The binder, a nanobody, covers a patch of strand, helix and loop on a PRC-barrel domain protein from Phyllobacteriaceae, where acidic and polar side chains mingle with small hydrophobic ones. All structures and effects on binding here are a prediction model's presumably reasonable guesses, not measurements.

Target: MLKLKHSAFLAAALASSTAFAQGAWTKLEDNVQVPAIGATVDQVEDLDVHNASGTKIGEVDDVLGTDASTPSALVVEFEQGGAYPKEEIVVPLDQFTWENNRLTLNVDAEGVSAMEIWND

Starting nanobody: QVQLQESGGGLVQAGGSLRLSCAASGSISSFTVIGWYRQAPGKLRELVAAITSNGYTRYADSVKGRFTISRDNAKNTVYLQMNSLKAEDTAVYYCNAILGVTLSQTKYWGQGTQVTVSS

Structure prediction before any mutation:
Amino acid sequence: MLKLKHSAFLAAALASSTAFAQGAWTKLEDNVQVPAIGATVDQVEDLDVHNASGTKIGEVDDVLGTDASTPSALVVEFEQGGAYPKEEIVVPLDQFTWENNRLTLNVDAEGVSAMEIWND
Amino acid sequence: QVQLQESGGGLVQAGGSLRLSCAASGSISSFTVIGWYRQAPGKLRELVAAITSNGYTRYADSVKGRFTISRDNAKNTVYLQMNSLKAEDTAVYYCNAILGVTLSQTKYWGQGTQVTVSS
Repeated sequence: MLKLKHSAFLAAALASSTAFAQGAWTKLEDNVQVPAIGATVDQVEDLDVHNASGTKIGEVDDVLGTDASTPSALVVEFEQGGAYPKEEIVVPLDQFTWENNRLTLNVDAEGVSAMEIWND
Repeated sequence: QVQLQESGGGLVQAGGSLRLSCAASGSISSFTVIGWYRQAPGKLRELVAAITSNGYTRYADSVKGRFTISRDNAKNTVYLQMNSLKAEDTAVYYCNAILGVTLSQTKYWGQGTQVTVSS
């Protein structure tokens, strides 16, 4: 008595996931290319950072990617005594301008103060 | 020129919830940072929450765990879900966006929306 038929639909529903995961960053290896600057990670990591007026405001400490080969952000240590954060800040790579062998941050201290704090 | 318009403020009892919206007149996907500031009478304007172009979110310590920022790029809108509201959350809430492009930046501010939390 009683025949049971099992139809299992595995629906991988694409939930409309607009959740932005706070990133797990990867520190990139020294020999990875950073095409926006035309240099390796090793060369980028000690570049000075300037504001739009040409004043030095800090240094690059690390290059980060969302994977091992895709540079996506710079960790910046800012000079103290100004308006910039004490903490190291993860700044998206597209917020820099590379011209005339100078790395310029496009946004000011208010902009970077809203960005991710780097805790190692 | 982008314009920001806040909505969703109002009067709410302590422990309650509100959802603020910030509608932009143009695409928000390229903004460096979009967020919410607030200013209570007699106090300095303070950052409440922000979201970056790559999706990182940041919160003031006083709201962490109670407020959630999110965005919908298709609707060019940023949201602040405010839960477990307290009297000290009473303020004018401002939407702010920063666009950084080659050697420059532009900042946009909304006109603000009042949030009042009563006991």

Numbering is sequential along each chain rather than by an antibody scheme. Changes are always in the binder, and each design is compared with the running best, initially the starting nanobody.

What do A50L and G55D, written here as A50->L and G55->D, do in CDR2? A50 grazes target A114, and G55 grazes target A21.

Prediction: Binding is greatly reduced, and the model cannot place the binder reliably. Either larger side chain may crowd the interface.

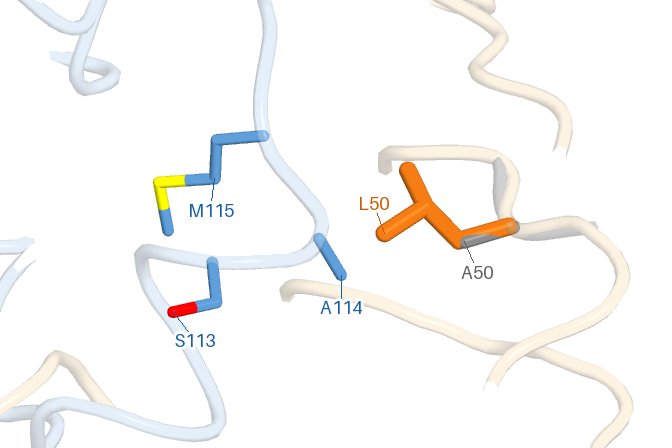
A50->L beside target S113, A114 and M115, with the old side chain gray, the new one orange and target residues blue. Dashes in these pictures mark polar contacts in a single prediction; the description keeps to bonds found in a majority of the models.

What about R58->S in CDR2 with Q105->S in CDR3? R58 hydrogen-bonds to the target backbone at S113 and M115 and lies against A114 and I117. Q105 rests on target V107 and D108, hydrogen-bonding to the latter.

Prediction: A large loss, with no trustworthy pose. Serine is probably too short to replace either long polar side chain.

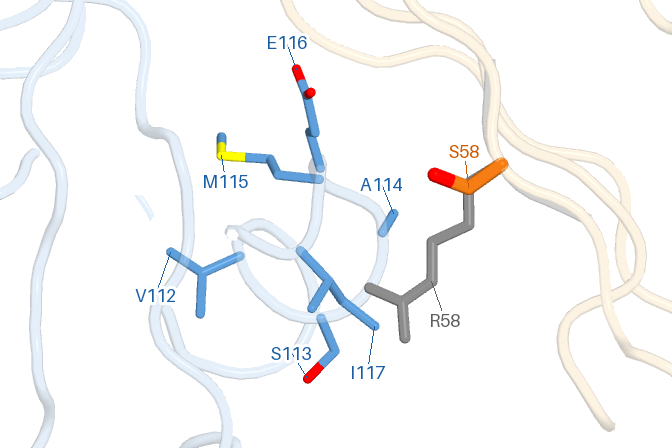
R58->S beside target S113, A114, M115 and I117.

How does Q105->S fare with V33->W in CDR1? V33 sits against target A114, and Q105 against target V107 and D108.

Prediction: The pair greatly weakens binding and leaves the pose uncertain. Tryptophan may not fit, serine may not reach, or both.

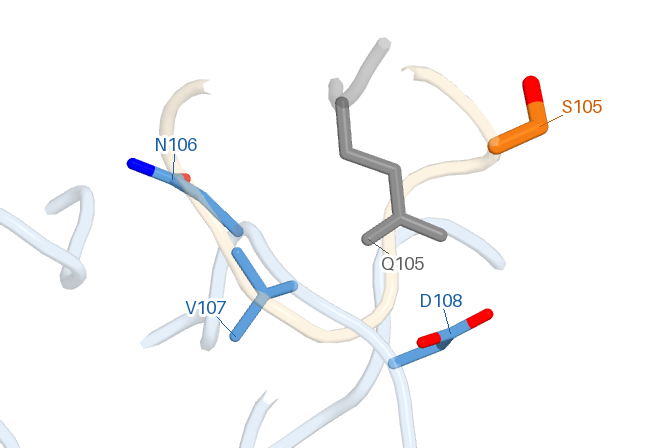
Q105->S beside target N106, V107 and D108.

What follows from G55->R and R58->Y? G55 only brushes target A21, while R58 bonds to the target backbone at S113 and M115.

Prediction: The complex is strongly destabilized, and no reliable pose emerges. Tyrosine probably cannot mimic arginine's hydrogen bonds to backbone carbonyls, though losing the glycine may also matter.

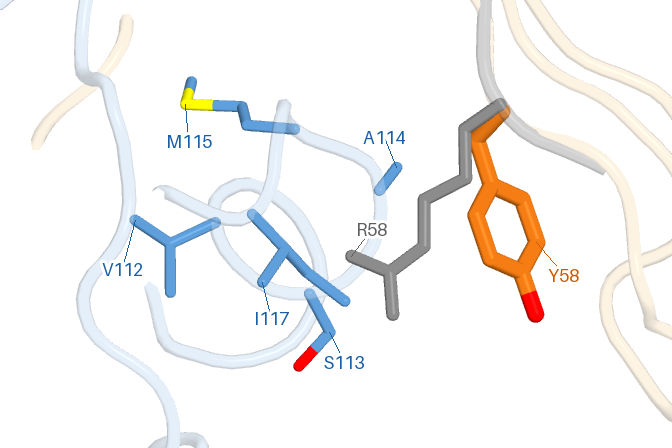
R58->Y beside target S113, A114, M115 and I117.

What happens with T57->I in CDR2 and I98->Y in CDR3? T57 has no consistent target contact, and I98 leans on target V107.

Prediction: Binding is improved, and this design becomes the running best. Y98 rests on target V107, D108 and G111, hydrogen-bonding to D108 and the G111 backbone, while I57 just grazes target F20. The binder shifts, gaining backbone-mediated bonds to target Q95 and E110, while binder L103 loses contact with target T97 and T104. Tyrosine's ring and hydroxyl plausibly suit this partly polar spot, but neither change is tested alone.

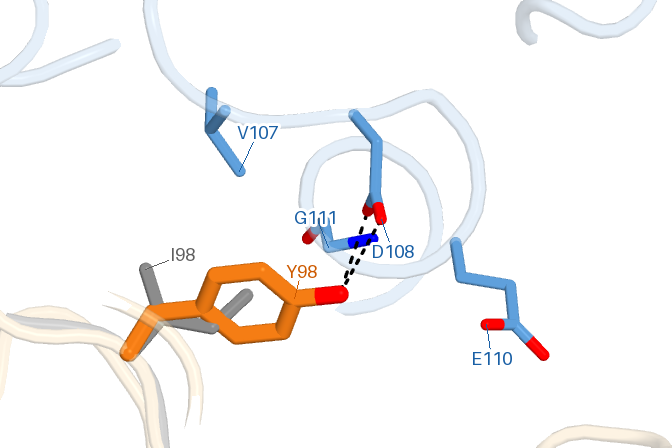
I98->Y beside target V107, D108, E110 and G111.

What do Y56->R and Y98->D bring? In CDR2, Y56 lies on target M115 and E116 and bonds to the I117 backbone. Y98 engages target V107, D108 and G111.

Prediction: Binding falls sharply, with no dependable pose. Aspartate removes the ring and puts negative charge near target D108 and E110, a likely cost. The arginine's share cannot be separated here.

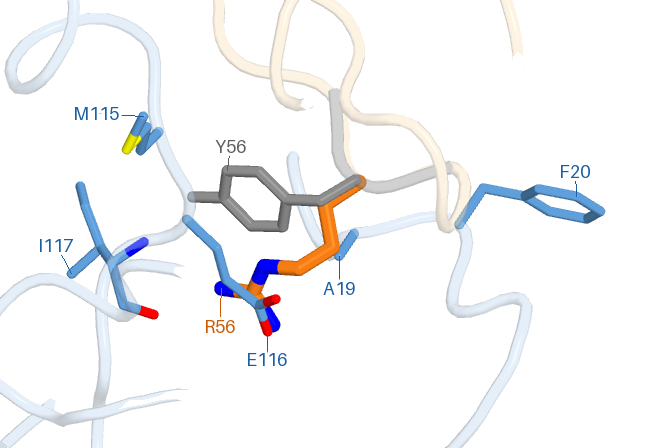
Y56->R beside target M115, E116 and I117.

And Y98->N with L99->T? Y98 spans target V107, D108 and G111, while the L99 backbone bonds to target Q95.

Prediction: This design is far inferior by the score. T99 keeps the backbone bond, but N98 only skims target V107 and G111 and makes no bond to D108. Asparagine seems too short, despite a salt bridge gained between binder K107 and target E110.

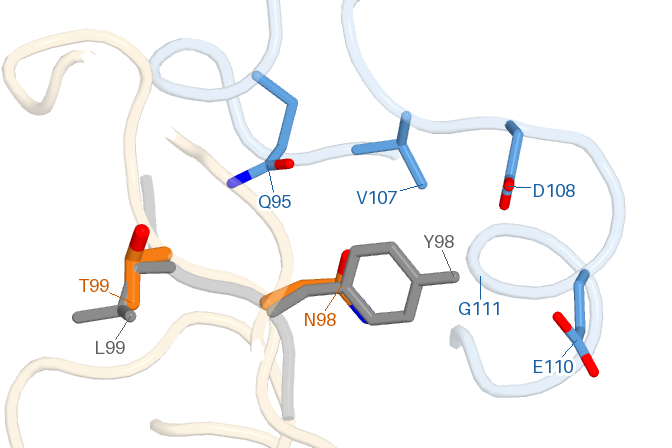
Y98->N and L99->T beside target Q95, V107, D108 and G111.

What comes of S53->G and G55->T in CDR2? S53 has no lasting target contact, and G55 brushes target Q22.

Prediction: A large loss. Neither new residue holds a target contact. Binder V33 and A50 come off target A114, while binder V101 meets target F96. The contacts explain little; moving a glycine may alter the loop's shape.

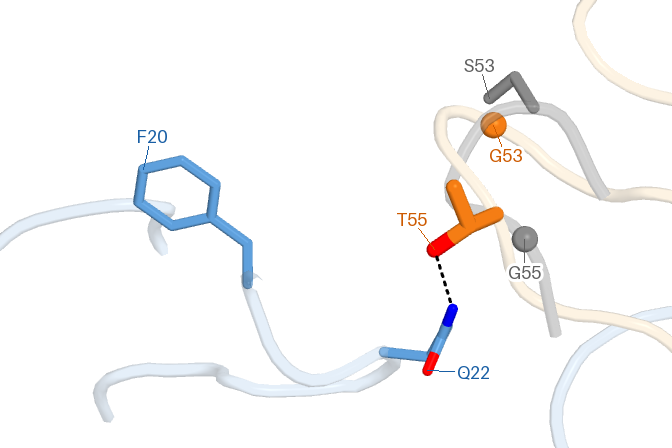
G55->T and S53->G near target F20 and Q22.

How do Y56->V and Y98->W compare? Y56 covers target M115 and E116, and Y98 bonds to target D108 and G111.

Prediction: Binding is much weaker, and the pose is unresolved. Valine offers less reach, and tryptophan is bulkier than tyrosine and lacks its hydroxyl; either could be responsible.

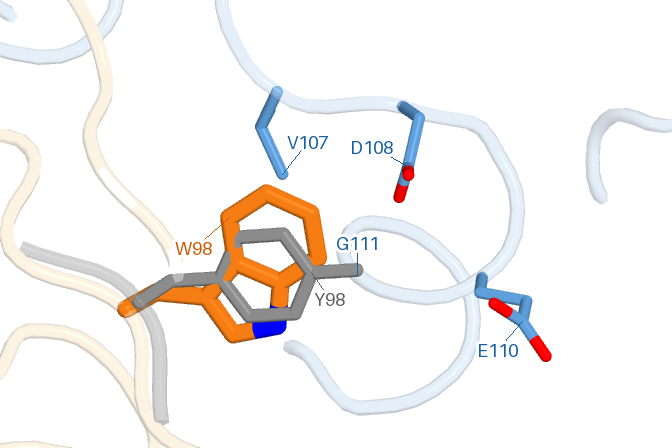
Y98->W beside target V107, D108, E110 and G111.

What is the effect of G55->N and Y56->L? G55 lightly touches target Q22, while Y56 contacts target M115, E116 and I117.

Prediction: The changes strongly destabilize the complex, leaving no convincing pose. Leucine's side chain cannot hydrogen-bond, and the loop may need its glycine.

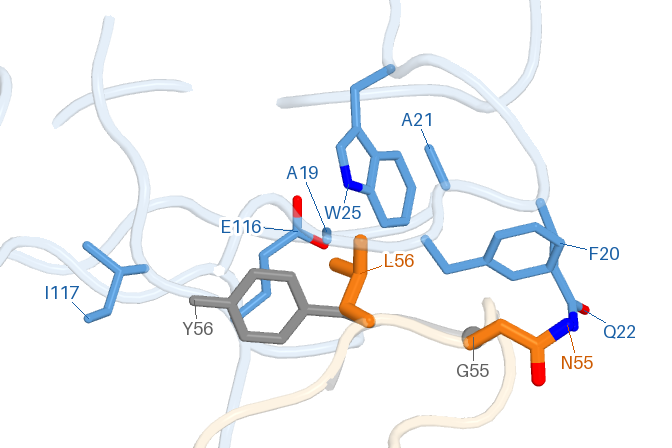
Y56->L and G55->N beside target Q22, W25, E116 and I117.

What about N54->E in CDR2 with Y98->L? N54 hydrogen-bonds to target E116, and Y98 to target D108 and G111.

Prediction: Binding is heavily reduced, with no reliable placement. Glutamate may repel target E116, and leucine gives up tyrosine's hydrogen bonds.

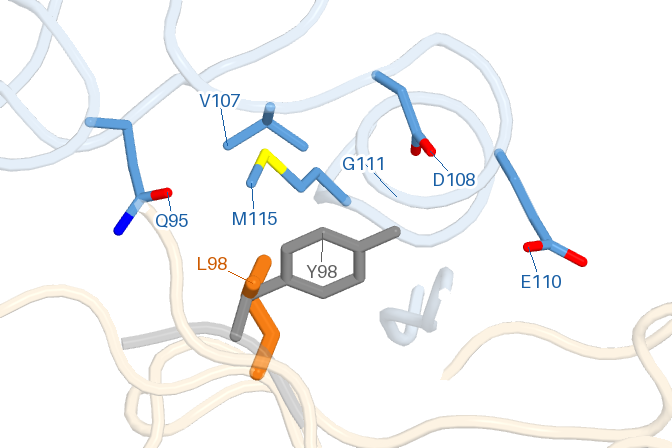
Y98->L beside target V107, D108, E110 and G111.

How does Y56->R fare with V101->T in CDR3? Y56 lies along target M115, E116 and I117, while V101 has no stable target contact.

Prediction: A gain, making this the running best. R56 forms a salt bridge with target E116, rests on Q22 and W25, and hydrogen-bonds to Q22 and the G23 backbone. T101 stays off the target. The pose moves: binder S53 bonds to target D94 and binder T52 meets target M115, while V33 of the binder leaves target A114 and M115. Arginine's reach and charge plausibly help, which suggests that Y98->D drove the earlier loss with Y56->R.

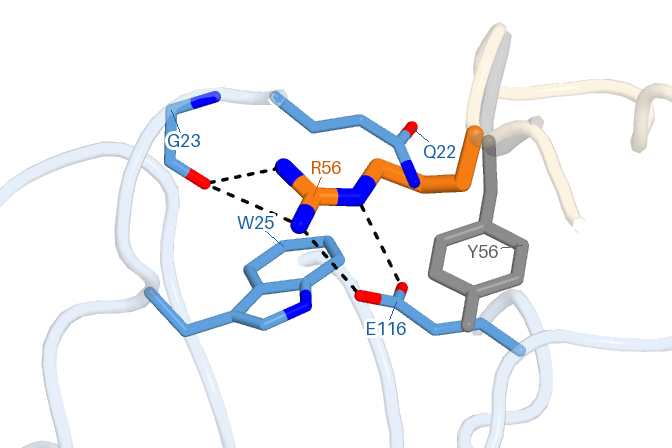
Y56->R beside target Q22, G23, W25 and E116.

What do F31->L in CDR1 and R56->W do? F31 grazes target Q95, while R56 links target Q22, G23, W25 and E116.

Prediction: They greatly weaken binding. L31 has no steady contact, and W56 lies against target Q22, M115 and E116 without arginine's polar bonds. The binder shifts, and its S53 releases target D94 and Q95. Packing alone apparently cannot replace those bonds.

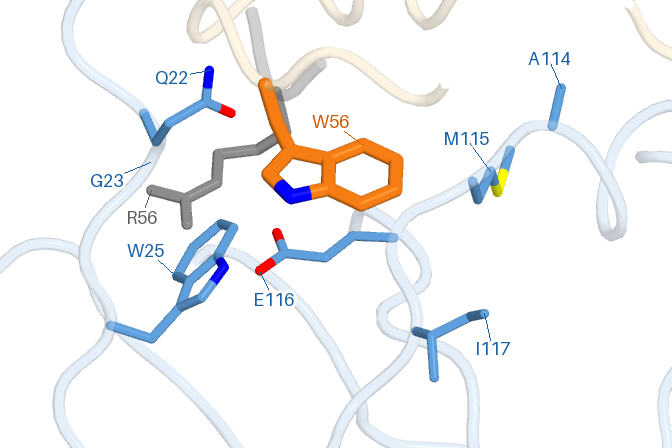
R56->W beside target Q22, W25, M115 and E116.

And S53->T with R56->I? S53 hydrogen-bonds to target D94 and Q95, and R56 pairs with target E116.

Prediction: The design is far inferior by the score, and its pose is uncertain. Isoleucine cannot form the salt bridge, and threonine's extra methyl may crowd its neighbours.

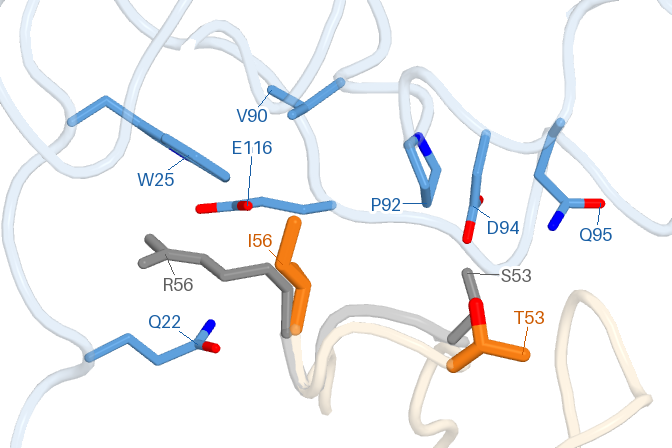
R56->I and S53->T beside target Q22, D94, Q95 and E116.

What results from T52->V and S53->N in CDR2? T52 rests on target P92 and M115, and S53 bonds to target D94 and Q95.

Prediction: Binding is greatly reduced. V52 keeps threonine's contacts, but N53 bonds only to target D94, and binder Y98 loses target D108. The larger asparagine may nudge the binder out of register, though valine's missing hydroxyl could also count.

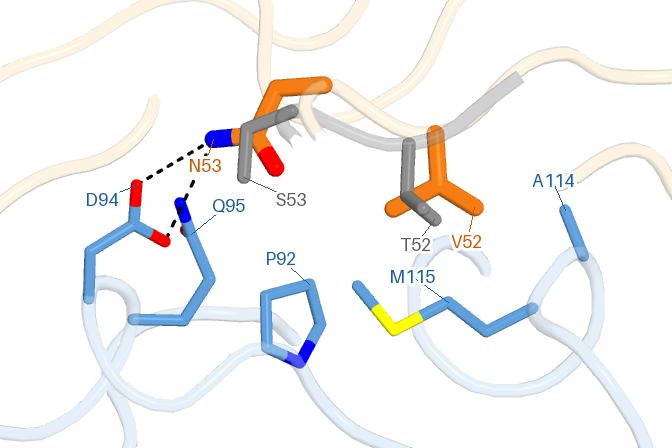
S53->N and T52->V beside target P92, D94, Q95 and M115.

What happens with T102->S and L103->Y in CDR3? T102 touches target Q95, hydrogen-bonds to T97 and, through its backbone, to N106. L103 rests on target T97.

Prediction: The pair strengthens binding and becomes the running best. S102 keeps target Q95 and N106 but drops the T97 bond. Y103 still covers target T97 and adds a hydrogen bond to E99, while binder Q105 gains contact with target N106. Tyrosine's longer, polar reach may explain the gain, although the changes are not separated.

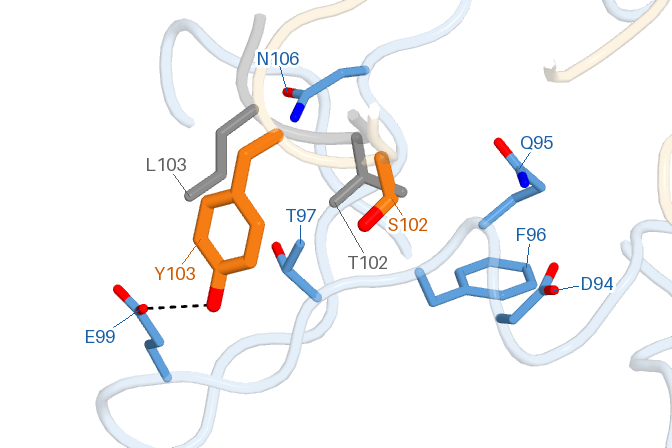
T102->S and L103->Y beside target Q95, T97, E99 and N106.

How do I57->T and R58->S fare? The I57 backbone bonds to target Q22, while R58 bonds to the target backbone at S113 and M115 and touches I117.

Prediction: A large loss, with no credible pose. Threonine could in principle keep a backbone bond, so the missing arginine is the likelier cause.

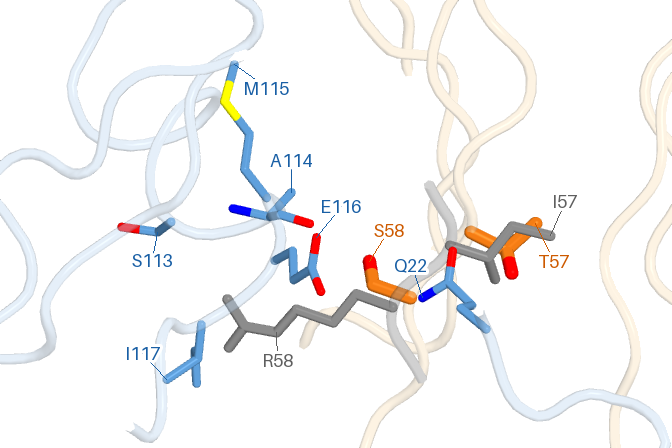
R58->S and I57->T beside target Q22, S113, M115 and I117.

The best design overall carries Y56->R, T57->I, I98->Y, V101->T, T102->S and L103->Y. Its predicted binding is far better than the start's, and its interface is modelled with confidence.

Final nanobody: QVQLQESGGGLVQAGGSLRLSCAASGSISSFTVIGWYRQAPGKLRELVAAITSNGRIRYADSVKGRFTISRDNAKNTVYLQMNSLKAEDTAVYYCNAYLGTSYSQTKYWGQGTQVTVSS

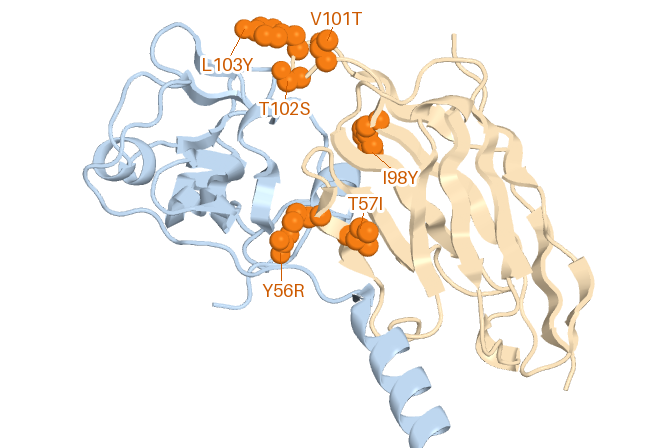
The final complex, with the target pale blue, the binder pale orange and changed side chains as orange spheres.

For this target, the predictions favor side chains that both pack and make polar bonds. In CDR2, that means arginine at 56 for target E116 and the Q22 to W25 loop, arginine at 58 for the target backbone at S113 and M115, and a small serine at 53 for target D94 and Q95. In CDR3, they favor tyrosine at 98 for target V107, D108 and G111, and tyrosine at 103 for target T97 and E99. Binder R45 and K107, never varied, supply further positive charge near target E110.

The predictions argue against acidic residues facing this acidic surface, hydrophobic replacements at 56, shortening binder Q105, added bulk near target A114, and replacing binder G55. Because changes always come in pairs, each single-position preference remains an inference.